Redesigning a minibinder against a bacterial toxin

The target is a bacterial toxin: MEFEWDPVKSAANYKKHGVSFTEALELFGDPERIEVVLSYQEERRFAVVGMVRGKHWTAIITYREGRTRIISVRRSHPKEERAYDENL

The starting binder is: MRVIVEKEYKNGVLTLKLRSERGEVEVKVENPKDFSRDFFDFDDDFDGDPFRRFSFFFVAFFIRLFKRLLQ

In silico complex, binder last:
């Protein structure tokens, strides 16, 4: 799996949410992660819920030209945590 | 086991598709009245993309159902 992102957005994400996109890569190694499609129109986006350092995080991604583009990463909301926990 | 959830709302029909390495399930709900409002969460995304077409409201329920059906 190849990743890409805007470095400016990764730095901003760290300041806002306490996680950089590099740190968030652990999320995509979680075998129990949930991927939910957010849009079917022009660009498909996915909300990916998984564990990073023992906590639930939600990443917003899209797939472009065979790469996974990370758009944002934040702590999971309660409903997202519940969905992940039901997959356990 | 990684689960992929796809949601589509078209012509008054909500289609939910759940997939994993062990199988997949598709659920269709006709005329889900106010479901479209219940399916949208606003998220304060840095990109300003407010997830209007998405909600985790039913995702947990359908994951539970999906895992039971794969047993």
């Amino acid at each position: 799996m190849e990743f890409e992102w805007d470095p400016v957005k990764s730095a901003a994400n760290y300041k806002k949410h306490g996680v950089s996109f590099t740190e968030a890569l652990e999320l995509f190694g979680d075998p129990e992660r949930i991927e939910v499609v957010l849009s079917y129109q022009e660009e498909r986006r996915f909300a990916v819920v998984g564990m990073v350092r023992g906590k639930h995080w939600t990443a917003i991604i899209t797939y472009r030209e065979g790469r996974t583009r990370i758009i944002s990463v934040r702590r999971s909301h309660p409903k997202e945590e519940r969905a992940y926990d039901e997959n356990l | 086991m990684r689960v992929i959830v796809e949601k589509e709302y078209k012509n008054g029909v909500l289609t939910l598709k759940l997939r994993s390495e062990r199988g997949e399930v598709e659920v269709k709900v006709e005329n889900p009245k106010d479901f479209s409002r219940d399916f949208f969460d606003f998220d304060d995304d840095f990109d300003g993309d407010p997830f209007r077409r998405f909600s985790f409201f039913f995702v947990a329920f359908f994951i539970r159902l999906f895992k039971r059906l794969l047993q």

All structures and binding effects described here are predicted by computation, not measured in a laboratory.

Round 1. If the binder swaps Met1 to Gln and Phe56 to Arg are introduced, the predicted verdict is a large impairment. Phe56 sits against the target's Val36, Ala47, Val49, Lys79, Glu80 and Ala83, and the variant cannot be placed reliably. A charge probably suits this partly greasy pocket poorly.

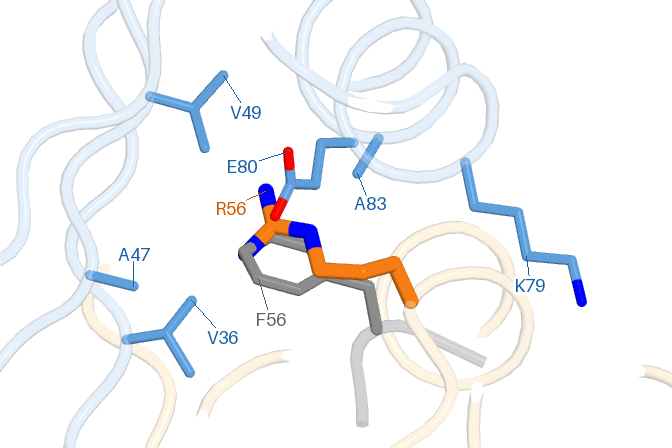
Binder Phe56 to Arg, with the old side chain gray, the new one orange and target residues, including Val36, Ala47 and Val49, blue. Each close-up shows one of several predicted models, with close polar atoms joined by dashes; the text goes by what most predictions agree on, which may be fewer bonds.

Round 2. Given Val5 to Tyr and Lys67 to Ser, the binder is expected to fall far short of the starting design. Val5 pairs its backbone with target Glu35 and Val37 and rests on Val36, while Lys67 hydrogen-bonds to target Asn87. No dependable complex emerges. Tyrosine may crowd the paired strands, and serine may be too short.

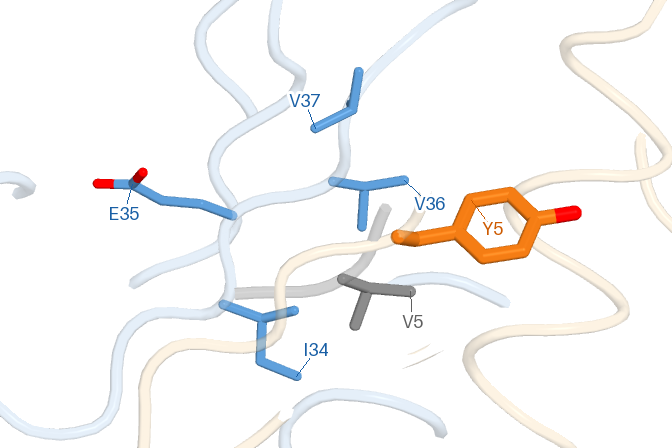
Binder Val5 to Tyr beside target Ile34 through Val37.

Round 3. Swap Met1 to Gln and Glu8 to Ile, and the binder ends up weaker in prediction. Met1 bonds through its backbone to target Pro31, Glu32 and Asn87, whereas Glu8 has no steady partner. The variant's placement is uncertain, and the contacts do not explain the loss.

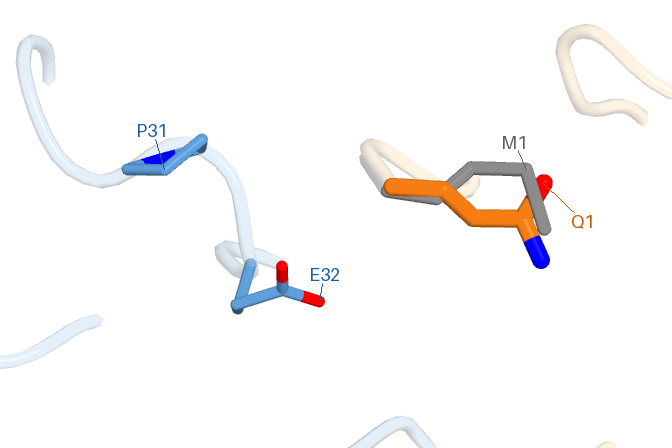
Binder Met1 to Gln near target Pro31 and Glu32.

Round 4. With Asp45 to Glu and Phe46 to Leu, the binder's affinity is estimated to be close to that of the starting design, which is retained. Neither original loop residue holds a steady contact. Glu45 gains a salt bridge to target Lys16 and Leu46 grazes the same lysine, so an added contact need not bring a benefit.

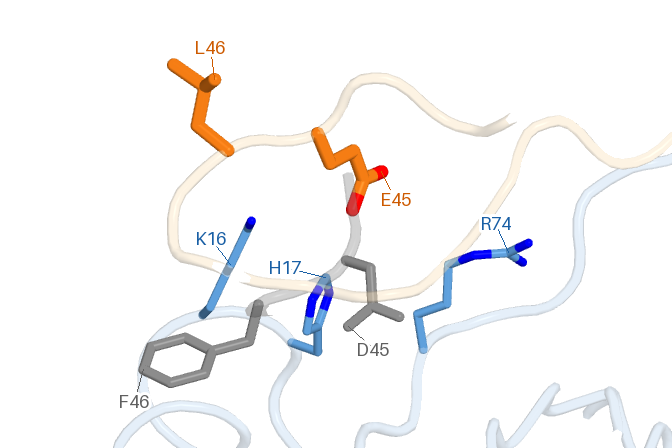
Binder Asp45 to Glu and Phe46 to Leu near target Lys16, His17 and Arg74.

Round 5. For the binder swaps Val5 to Ser and Arg64 to Gly, predicted binding points steeply downward. Val5 leans on target Val36, Arg64 forms a salt bridge with target Glu86, and the variant has no trustworthy binding mode. Serine offers less nonpolar surface, while glycine removes the charge and may loosen the helix.

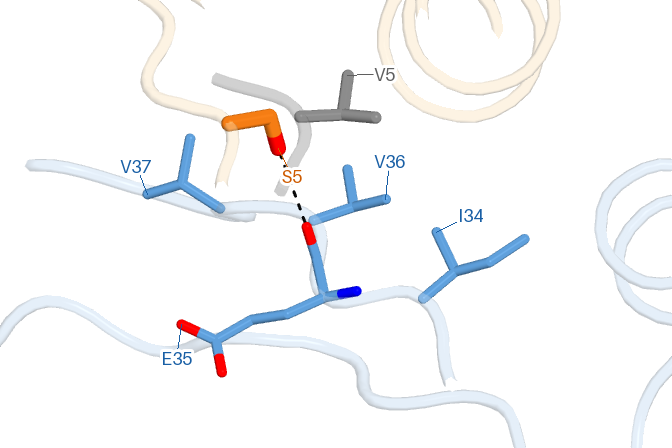
Binder Val5 to Ser beside target Ile34 through Val37.

Round 6. If Asp41 to Glu and Phe51 to Tyr enter the binder, the computed verdict is improvement. Tyr51 keeps the ring's contact with target Leu38 and adds Ile60. Binder position 41 goes from brushing target Lys79 to lying near the like-charged Glu80. Broader ring packing seems the likelier benefit, though neither swap is tested alone. Both carry forward.

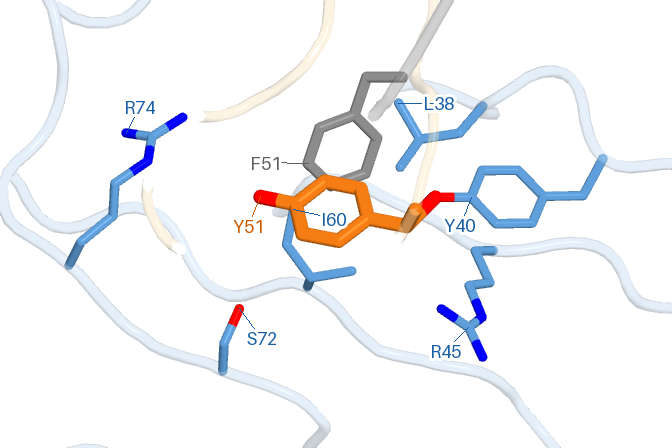
Binder Phe51 to Tyr among target Leu38, Arg45 and Ile60.

Round 7. Given Asp49 to Gln and Ala60 to Asn, the binder is expected to trail the best design so far badly. Asp49 pairs with target Arg45, and Ala60 lies against the target helix at Ala83. The new contacts cannot be read with confidence, but losing a charge or crowding the helices could each hurt.

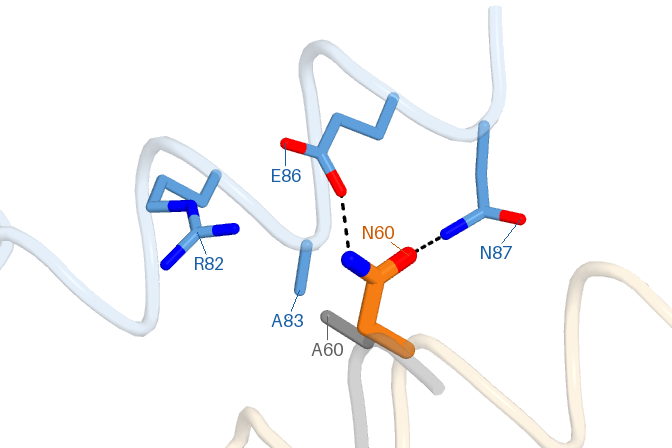
Binder Ala60 to Asn facing target Arg82, Ala83 and Glu86.

Round 8. Swap Asp45 to Glu and Arg64 to Glu, and the modelled binder ends up much weaker, with no settled position. Beforehand, Asp45 touches target Arg74 and Arg64 pairs with target Glu86. Repulsion from Glu86 is a plausible cause, especially as binder Glu45 is tolerated in round 4, albeit in another context.

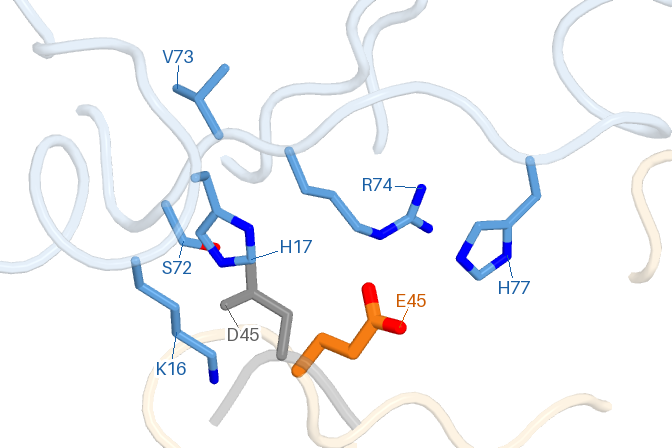
Binder Asp45 to Glu near target Lys16, Arg74 and His77.

Round 9. With Val5 to Ala and Ile63 to Leu, the binder's estimated affinity is far below that of the best design so far. Val5 covers target Val36, and Ile63 fits among target Ile34, Ala83, Glu86 and Asn87. The variant finds no convincing fit, suggesting that shape matters here as well as hydrophobicity.

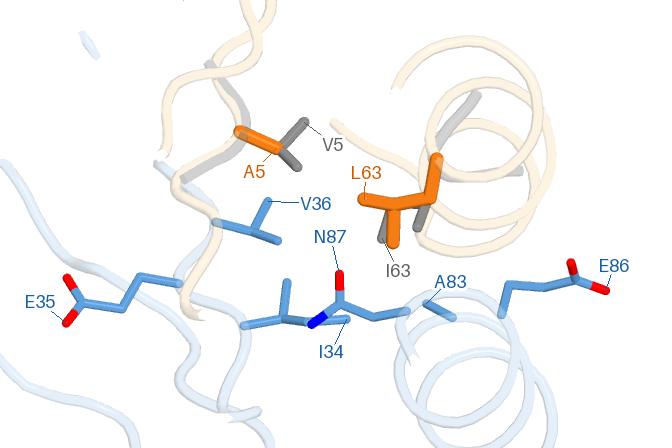
Binder Val5 to Ala and Ile63 to Leu against target Ile34, Val36 and Ala83.

Round 10. For the binder swaps Val3 to Ser and Arg52 to Leu, computed binding drops sharply. Val3 makes backbone hydrogen bonds with target Arg33 and Glu35, while Arg52 only skims target Leu38 and Ser39. The resulting arrangement is unclear. Serine favors strands less than valine does, which may undermine the pairing.

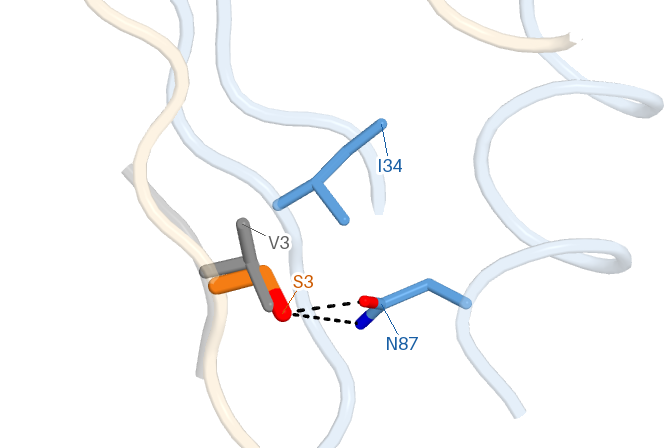
Binder Val3 to Ser near target Ile34 and Asn87.

Round 11. If the binder takes Phe56 to Tyr and Lys67 to Glu, the prediction is severe impairment. Phe56 occupies the pocket around target Val36 and Val49, and Lys67 bonds to the backbone of target Asn87. No reliable structure results. The added hydroxyl may be hard to bury, and glutamate cannot replace lysine as a hydrogen-bond donor.

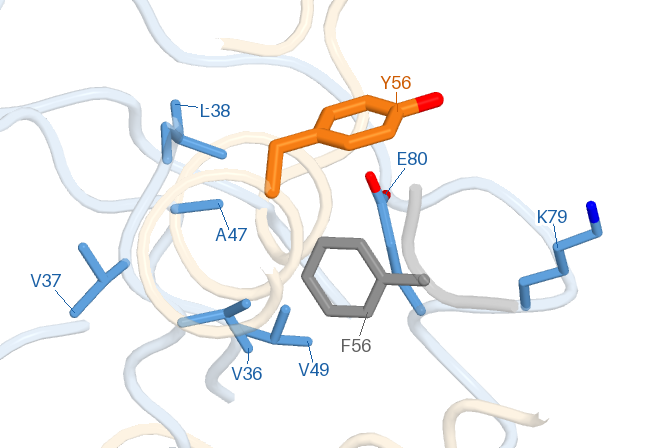
Binder Phe56 to Tyr among target Val36, Ala47, Val49 and Glu80.

Round 12. Given Lys7 to Pro and Asp49 to Glu, the binder is expected to surpass the best design so far by a wide margin. Lys7 hardly reaches target Val36, whereas Pro7 rests on Val37, and Glu49 preserves the salt bridge to target Arg45. Elsewhere, binder Asp47 pairs with target Lys16 and binder Lys67 bonds to target Leu88. Proline may stiffen the chain, and glutamate's reach may let its loop settle. Both swaps are kept.

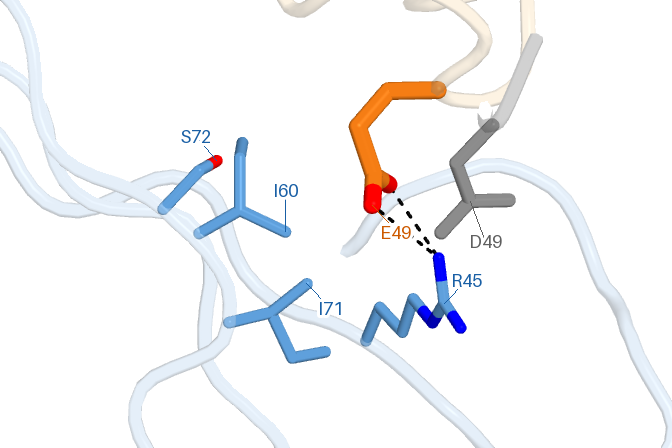
Binder Asp49 to Glu near target Arg45, Ile60 and Ile71.

Round 13. Swap Val5 to Ala and Ile63 to Leu on this new background, and the binder is again predicted to be much weaker. Ala5 retains the backbone bonds and the contact with target Val36. Leu63 keeps target Ile34 but trades Glu86 and Asn87 for Ala83. Thinner packing at the strand or a changed fit at the helix could be responsible.

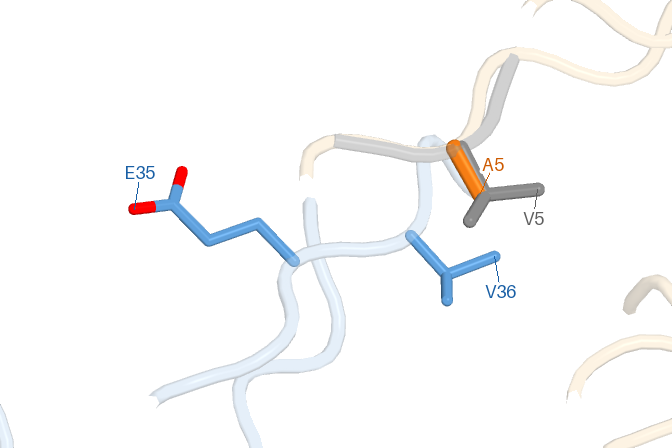
Binder Val5 to Ala beside target Glu35 and Val36.

Round 14. With Tyr51 to Asp and Ile63 to Lys, the binder's affinity is estimated to be far lower than that of the best design so far. Tyr51, currently against target Ser39, gives way to an aspartate with no steady partner. Lys63 still touches target Ile34 and bonds to the backbone of Ala83 and Tyr84, but the binder shifts and its Asp43 loses a salt bridge to target Arg74. Charges seem poor substitutes for these packing residues.

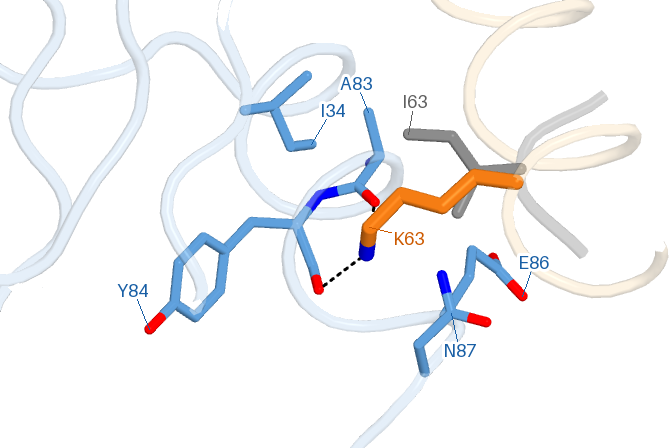
Binder Ile63 to Lys among target Ile34, Ala83 and Tyr84.

Round 15. For the binder swaps Asp45 to Ser and Arg53 to His, predicted binding moves upward. Position 45 trades a hydrogen bond with target His77 for one with Arg74. His53 stays on target Leu38, giving up a salt bridge to Glu80 but no longer holding a like charge near Arg74. Binder Tyr51 also gains a hydrogen bond to target Arg45. Friendlier surroundings for Arg74 may explain the gain, and both swaps carry forward.

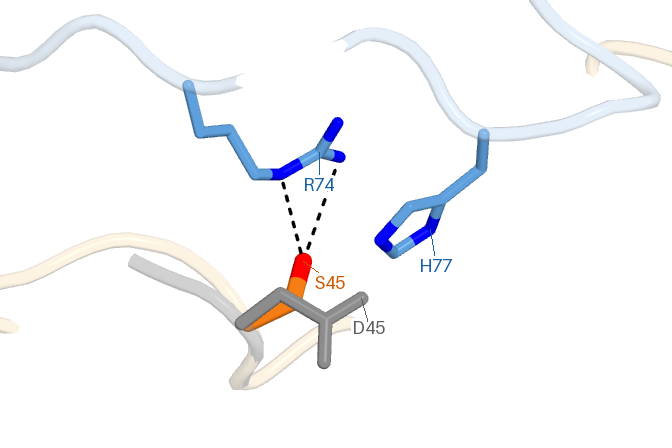
Binder Asp45 to Ser near target Arg74 and His77.

Round 16. If Lys33 to Glu and Phe46 to Leu are introduced into the binder, the modelled verdict is impairment. Position 33 has no steady target contact either way. Phe46 now lies across target Thr58, Ile60 and Arg74, whereas leucine touches Arg45 and Ile60. Binder Asp47 also leaves target Lys16 and His17 for Lys9. The ring may anchor a loop that is less engaged in round 4.

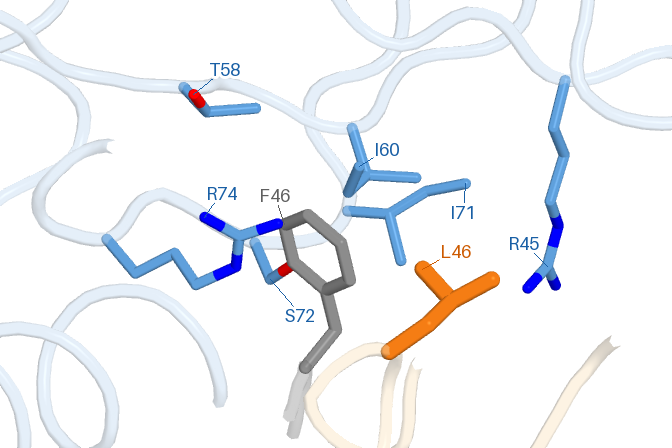
Binder Phe46 to Leu among target Arg45, Thr58, Ile60 and Arg74.

Round 17. Given Ser45 to Val and Glu49 to Asp, the binder is expected to fall far short of the best design so far. Valine lacks the hydroxyl that bonds to target Arg74 and meets Lys16 instead, while Asp49 loses target Arg45. Aspartate makes that salt bridge in earlier designs, so the length needed probably depends on how the loop sits.

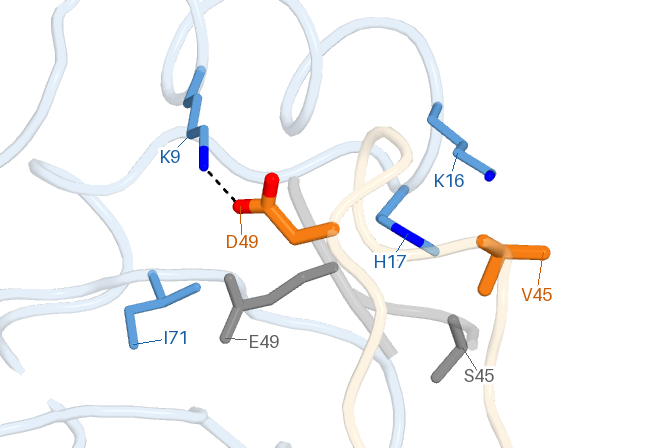
Binder Ser45 to Val and Glu49 to Asp near target Lys9, Lys16 and His17.

Round 18. Swap Arg2 to Leu and Phe56 to Met, and the binder is computed to end up weaker. Leu2 keeps the backbone bond to target Pro31 and adds packing on Ile34, but forfeits the salt bridge to Glu35. Met56 holds target Val36, Lys79 and Glu80 but misses Val49. Either loss could account for the decline.

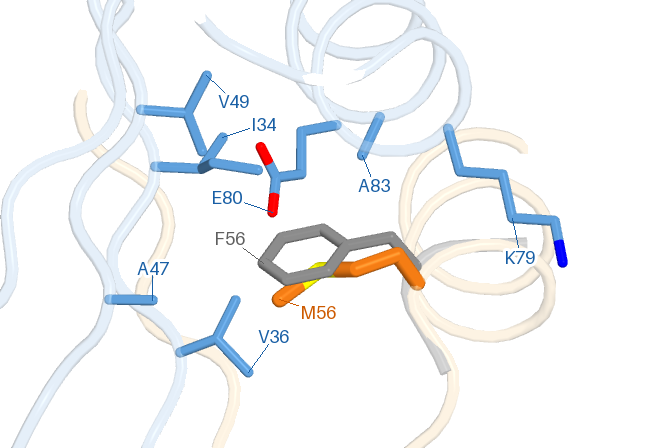
Binder Phe56 to Met among target Val36, Val49, Lys79 and Glu80.

The best design overall comes from round 15 and is predicted to bind far better than the start, with a confidently modelled interface. It carries Lys7 to Pro, Asp41 to Glu, Asp45 to Ser, Asp49 to Glu, Phe51 to Tyr and Arg53 to His.

Its sequence is: MRVIVEPEYKNGVLTLKLRSERGEVEVKVENPKDFSRDFFEFDDSFDGEPYRHFSFFFVAFFIRLFKRLLQ

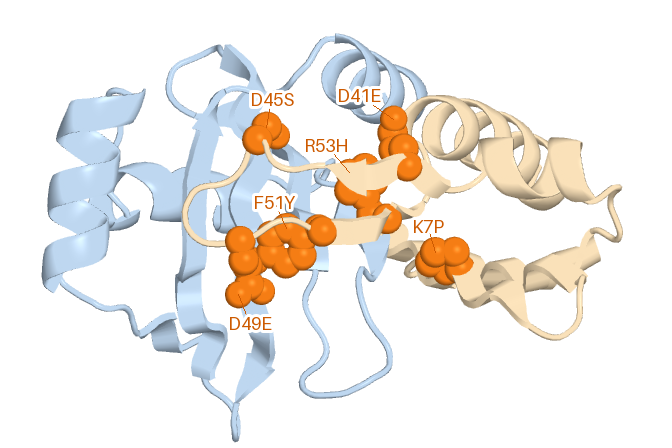
The final complex, with the target pale blue, the binder pale orange and the side chains that differ from the start as orange spheres.

Because the swaps come in pairs, preferences at single positions are inferences. The predictions favor a binder strand that pairs with target Arg33 through Val37, with valines at binder positions 3 and 5 and proline at 7. On the binder helix, they favor the plain aromatic ring of Phe56, a small Ala60 and the branched Ile63, followed by long, positive side chains at 64 and 67 facing target Glu86 through Leu88.

Toward the target's basic Lys16, Arg45 and Arg74, the predictions favor acids at binder positions 43, 47 and 49, a small hydrogen-bonding residue at 45, and histidine over arginine at 53. Aromatic rings at binder positions 46 and 51 cover the neighboring patch around target Ile60. The predictions argue against putting charges at packing positions, reversing the helix's positive charges, resizing binder Val5, or assuming that a chemically similar residue will fit just as well.